Varying a minibinder against a cupin type-2 domain protein

The surface covered by this minibinder was made mostly of loops. It took in the target's N-terminal tail, a stretch rich in histidine and tyrosine, and a short, partly acidic helix near the C-terminus. The target was a cupin type-2 domain-containing protein from the Bacteroidota/Chlorobiota group, and the binder was an 83-residue chain with four helices.

Target sequence: MKSFGASEEFLLDENQEWEKVGEGVQRKIMGYDDKIMLVKVKFDEGGIGYEHSHYHSQTTYVASGEFEFMIGGVTKTVKEGDSVYMPPHVPHGATCTKSGILIDVFSPIREDFMLK

Starting binder: GPLTDEEVERIAREILERYKREKGGKAKTAEEKDRNAEAVAMAYLEAKGIEGDDATRVEFRFHILFFEELLTPAELRELSLGQ

This is the structural model for those sequences.
């Protein structure tokens, strides 16, 4: 079975590099092992997390900014301090309406982020 | 009890072969391939009554195989950017 190992235990933000993953969207992987992954996603206003689904369970915490978040066909505005839960296979997406940062947690690891 | 690692591998490869037979050559974009792969995996697991942690383990292994064996590096990069 393939394993991606584990990250370091301390991931200091200044030592991690942003990866551009779309127009106005950047990502940092901020911790993982095979069971869990935490990711920061930085959005400029107007940046889009395109609609998608995956078998991973996901929670997302809004660290800053404001987003229109769609989950299973229901759209709500979420802002700093709010969080959302995406069950496995449920379609979801987001549009950034005020520049900010989402903290995504996946279980298990997002293997597609590790395969480059 | 839980599936063994060997059973997970076998089932993931069965899903991969089903994808090739049912969807091979039909999708035009990486996103279409990914959606088709998810649909085939979900249907297969449902038909076999595989759920919970076992289903997650199979889907993980299947996606690794799918990404490594059936997608080009460019397609894989395109999908990784969608999240």
């Amino acid at each position: 079975m393939k394993s991606f190992g584990a990250s370091e235990e301390f991931l200091l933000d200044e030592n991690q590099e942003w990866e551009k993953v779309g127009e106005g969207v950047q990502r940092k992987i901020m911790g993982y092992d095979d069971k869990i992954m935490l990711v920061k996603v930085k959005f400029d206003e107007g940046g889009i997390g395109y609609e998608h689904s995956h078998y991973h369970s996901q929670t997302t915490y809004v660290a800053s900014g404001e987003f229109e978040f769609m989950i299973g066909g229901v759209t709500k505005t979420v802002k700093e301090g709010d969080s959302v839960y995406m069950p496995p296979h449920v379609p979801h997406g987001a549009t950034c309406t005020k520049s900010g940062i989402l903290i995504d947690v996946f279980s298990p690891i997002r293997e597609d982020f590790m395969l480059k | 009890g839980p599936l063994t690692d060997e059973e997970v591998e076998r089932i993931a490869r069965e899903i991969l072969e089903r994808y090739k037979r049912e969807k091979g050559g039909k999708a035009k974009t990486a996103e279409e391939k990914d959606r088709n792969a998810e649909a085939v995996a979900m249907a297969y697991l449902e038909a076999k009554g595989i759920e919970g942690d076992d289903a997650t383990r199979v889907e993980f292994r299947f996606h690794i195989l799918f990404f490594e064996e059936l997608l080009t590096p460019a397609e894989l990069r395109e999908l990784s950017l969608g999240q």

All structures and outcomes here came from computer predictions, and no affinity was measured. Each mutant carried one replacement in the binder and was compared with the current lead, the best design up to that point.

The replacement M42I, in helix 2, was predicted to be binding-neutral. Methionine had rested against the target's H89, and the shorter, branched isoleucine did the same. The starting design remained the current lead.

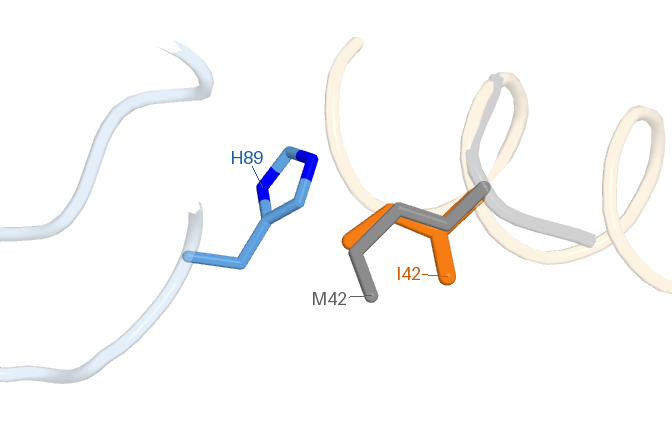
M42I beside the target's H89, with the old side chain in gray, the new one in orange and the target residue in blue. Each close-up shows one of several predicted models, with close polar atoms joined by dashes; the text follows the consensus of the predictions, so the two can differ.

According to the prediction, M42K made the binder no better or worse at holding the target. Lysine has a long hydrocarbon stem beneath its charge, which may be why it could also lie against the target's H89. The backbone of binder G82 gained a hydrogen bond to target R27, but with no overall advantage, methionine stayed.

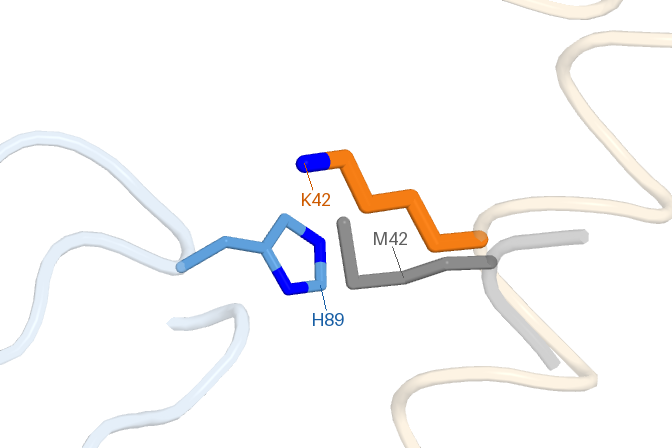
M42K next to the target's H89.

Judged against the current lead, the D5K mutant's modelled hold on the target was looser. The aspartate, in helix 1, had only grazed the target's M1. Reversing its charge might have upset the local electrostatics, but the mutant could not be placed reliably on the target, so the cause remained uncertain.

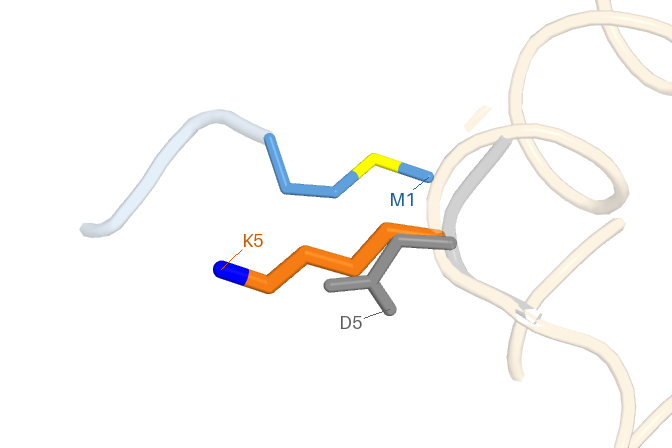
D5K laid onto the earlier design's pose, with the target's M1.

E68I, in helix 3, was expected to weaken binding. The glutamate had formed a salt bridge with the target's K2, a pairing of opposite charges that isoleucine cannot make. That loss was a plausible cause, although the mutant gave no dependable bound structure to confirm it.

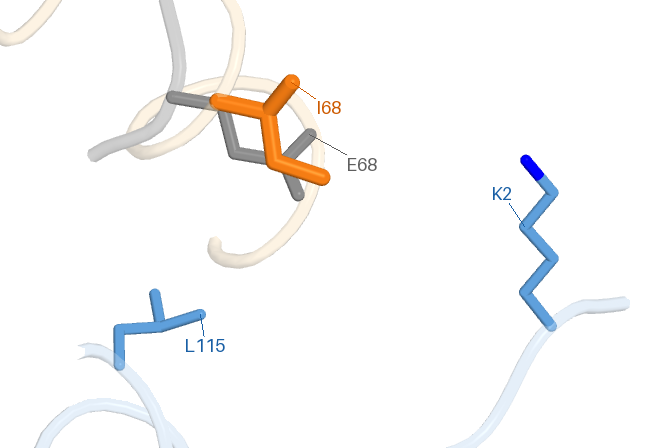
E68I with the target's K2 and L115.

M42Q came out neutral for predicted binding and was not kept. Glutamine leaned on the target's H89 as methionine had, and the backbone of binder Q83 picked up a hydrogen bond to target H52. Nonpolar, charged and uncharged polar side chains had now all served at position 42, suggesting an undemanding contact.

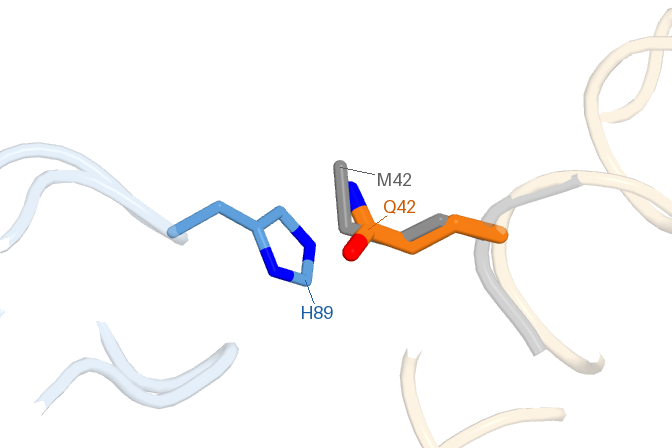
M42Q alongside the target's H89.

The prediction had D5Y making the binder worse at holding the target. The aspartate's glancing contact with target M1 gave way to a complex too uncertain to interpret. Since lysine and tyrosine both fared worse, the small size or negative charge of aspartate may have mattered. Acidic residues often stabilize the first turn of a helix.

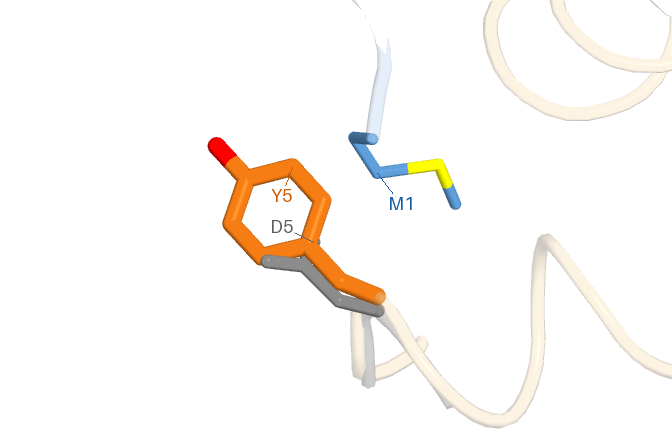
D5Y superimposed on the earlier design's pose, near the target's M1.

With E31R, in helix 2, the computed hold was firmer, and this mutant became the current lead. Neither glutamate nor arginine touched the target consistently. Binder Q83 gained a backbone hydrogen bond to target H52, but that bond had also appeared with M42Q to no benefit, so the contacts did not explain the result. A longer-range effect of reversing the charge was one possibility.

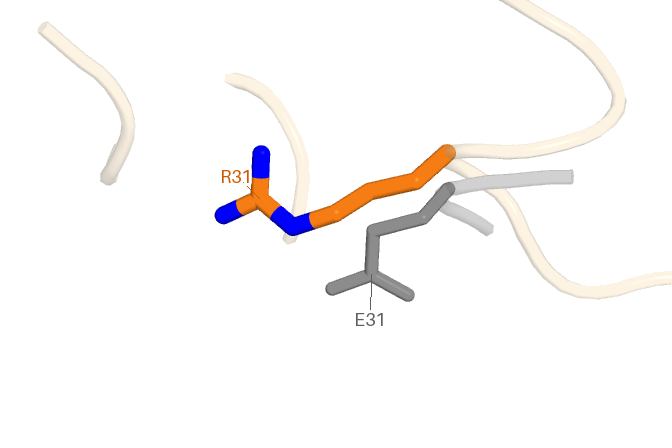
E31R, with no target residue close enough to be drawn.

E59D, in helix 3, was expected to weaken binding severely. The glutamate had lain against the target's Y55 while hydrogen bonding to its H89. Aspartate keeps the charge but is one carbon shorter, so it may have lacked the reach to do both jobs. No trustworthy arrangement of the mutant complex emerged, and glutamate was retained.

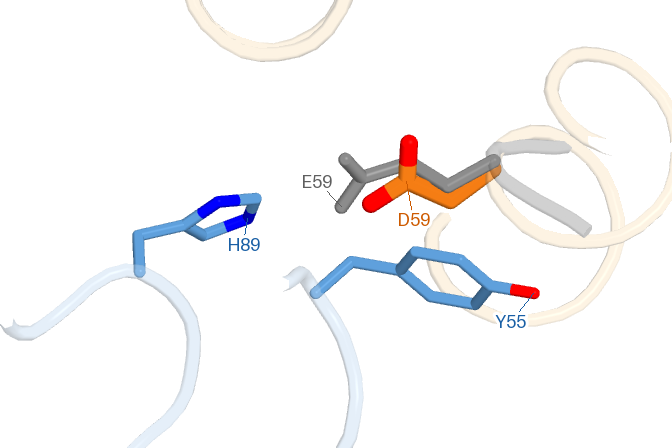
E59D with the target's Y55 and H89.

L76Y, in helix 4, was a loss for predicted binding. Leucine had made a hydrophobic contact with the target's L115. A larger, rigid ring with a polar tip may have fitted that spot poorly, though the mutant's position on the target was too doubtful to say.

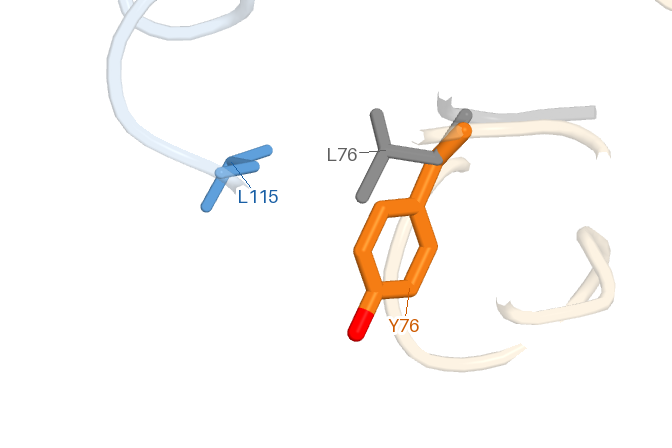
L76Y beside the target's L115.

According to the prediction, L81A, also in helix 4, made the binder far better at holding the target. Alanine touched the target's V21 just as leucine had, and the new contacts appeared elsewhere. Binder R31 settled against target Y50, while binder L76 and S80 both met target D112. Trimming the side chain may have let the helix sit more closely. This mutant, carrying E31R and L81A, became the current lead.

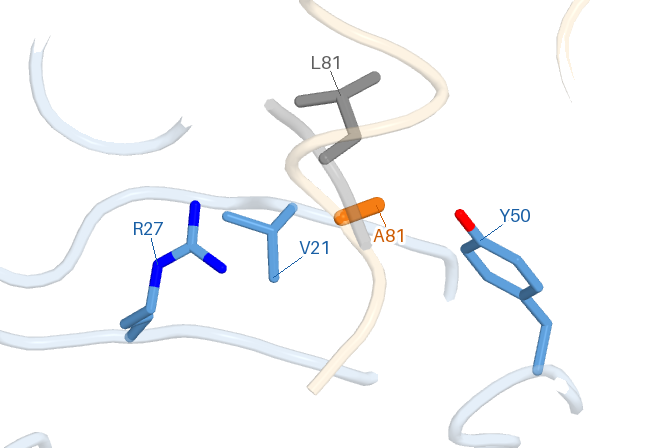
L81A among the target's V21, R27 and Y50.

Compared with that lead, the E78F mutant's modelled grip was neither firmer nor looser. The glutamate in helix 4 had only brushed the target's Y50, and phenylalanine found no lasting partner, so the added hydrophobic surface apparently went unused. A backbone hydrogen bond formed between binder G82 and target R27, but the replacement was not carried forward.

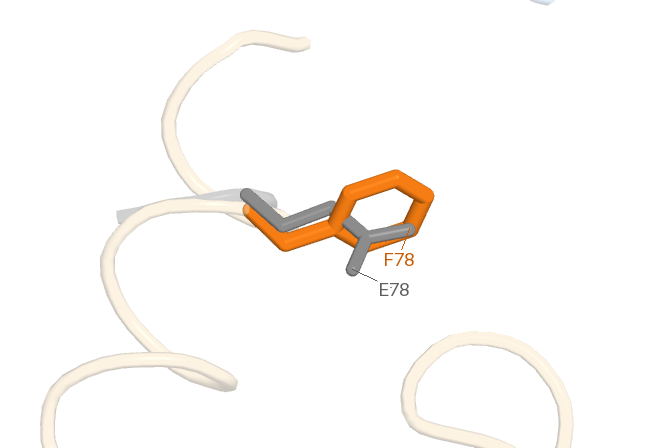
E78F, with no target residue near enough to appear.

L79V was expected to improve binding, and it joined the current lead. Both residues hydrogen bonded to the target's Y50 through the backbone of helix 4, which requires no long side chain. Binder F60 lost its contact with target Y55, and binder A81 its contact with target V21. These changes did not account for the gain, though less bulk may again have eased the fit.

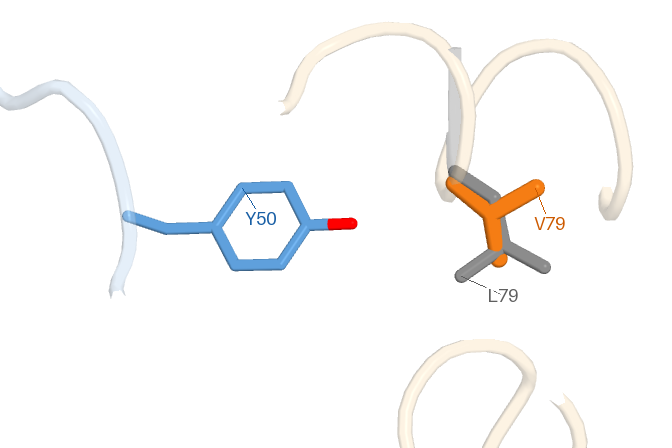
L79V next to the target's Y50.

R61A, in helix 3, was a gain for computed binding and was carried forward too. Alanine preserved arginine's contact with the target's M1, and the neighboring binder residue F60 now reached target K2. Removing a long, positive side chain may have made it easier to accommodate the target's N-terminal tail, which is itself positively charged.

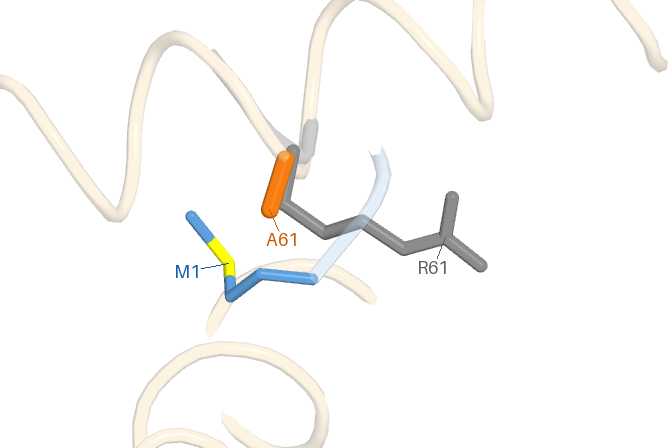
R61A beside the target's M1.

In the prediction, S80F left the binder far worse at holding the target. The serine in helix 4 had nestled against the target's D112 and K116, with a backbone hydrogen bond to its R27. Phenylalanine kept only the D112 contact. Binder Q83 came to rest on target H52, but over in helix 2, binder E38 lost its hydrogen bond to target S53 and its packing against S53 and H89. The ring seemed to have shifted the binder enough to disturb another part of the interface, and serine stayed.

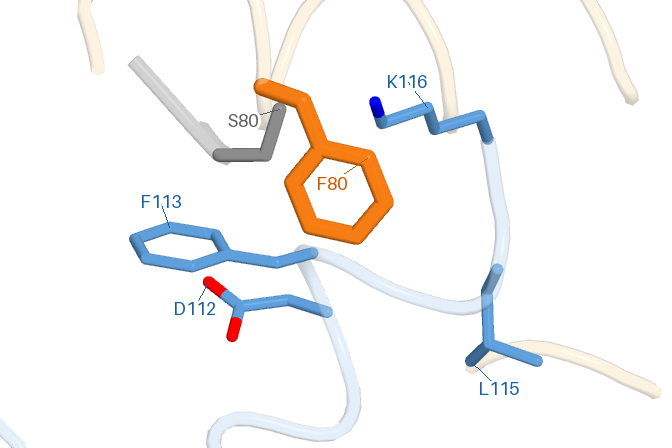
S80F with the target's D112, F113, L115 and K116.

Set against the current lead, R31K gave a predicted hold that was about the same. Arginine had lain against the target's Y50, whereas lysine scarcely reached it. This suggested that the earlier benefit at position 31 owed more to replacing a negative charge with a positive one than to that particular contact. Arginine was kept.

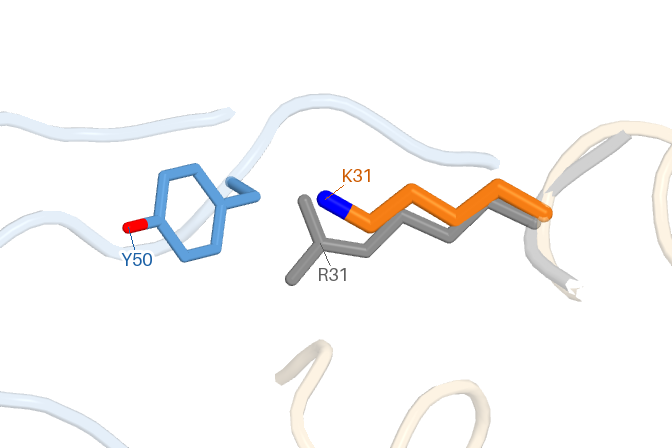
R31K near the target's Y50.

E9Y, in helix 1, was expected to leave binding as it was. Tyrosine maintained glutamate's contact with the target's M1 and added a hydrogen bond to the backbone of target K2. Binder D5 also bonded to the backbone of M1, and binder F60 touched that residue as well. Extra contacts with a potentially mobile chain end may have been worth little, and the current lead was unchanged.

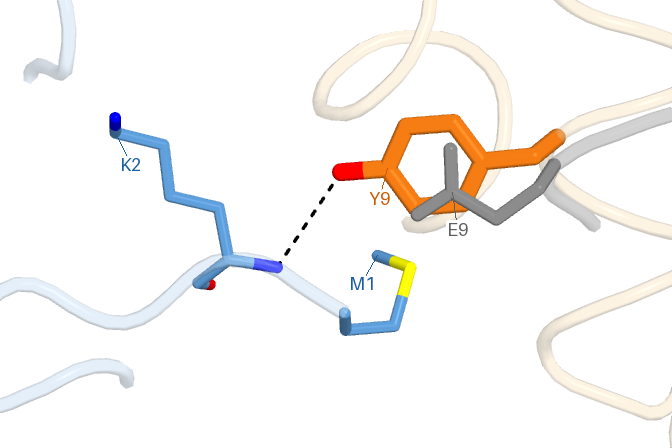
E9Y with the target's M1 and K2.

The best design overall combined E31R, R61A, L79V and L81A. Its predicted binding was far better than that of the starting design, and its interface was modelled with confidence.

Final binder: GPLTDEEVERIAREILERYKREKGGKAKTAREKDRNAEAVAMAYLEAKGIEGDDATRVEFAFHILFFEELLTPAELREVSAGQ

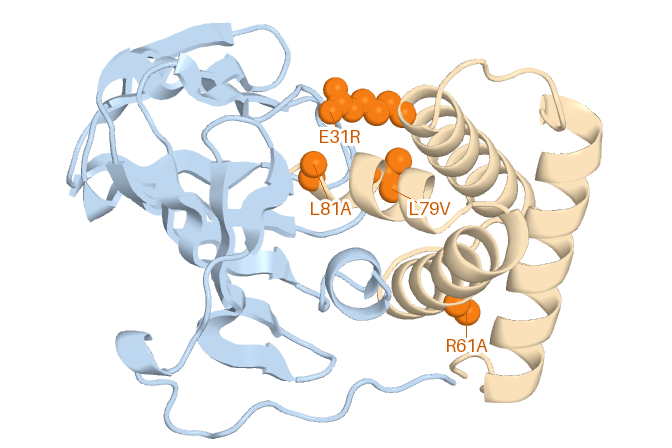
The whole final complex, with the target in pale blue, the binder in pale orange and the side chains that differ from the start as orange spheres.

The predictions favored a binder that laid helix 3 across the target, with T56, F60, H63, I64 and F67 supplying a largely nonpolar and aromatic face for the target's F4, Y55 and the stretch from P108 to L115. Glutamates provided the polar anchors: binder E38 for target S53 and H89, binder E59 for target Y55 and H89, and binder E68 for target K2. Of all these positions only 59 and 68 were varied, and they appeared to need reach and charge, respectively.

Around helix 4, the predictions favored leucine at 76 and compact residues at 79 to 81, where the binder's backbone, continuing through G82 and Q83, hydrogen bonded to the target's R27, Y50, H52, H92 and R110. They also preferred a positive residue at binder position 31, alanine over arginine at 61, and aspartate at 5, while positions 9, 42 and 78 tolerated what was tried. The changes to avoid, by these predictions, were lysine or tyrosine at 5, isoleucine at 68, tyrosine at 76 and, above all, a shorter acid at 59 or a bulky ring at 80.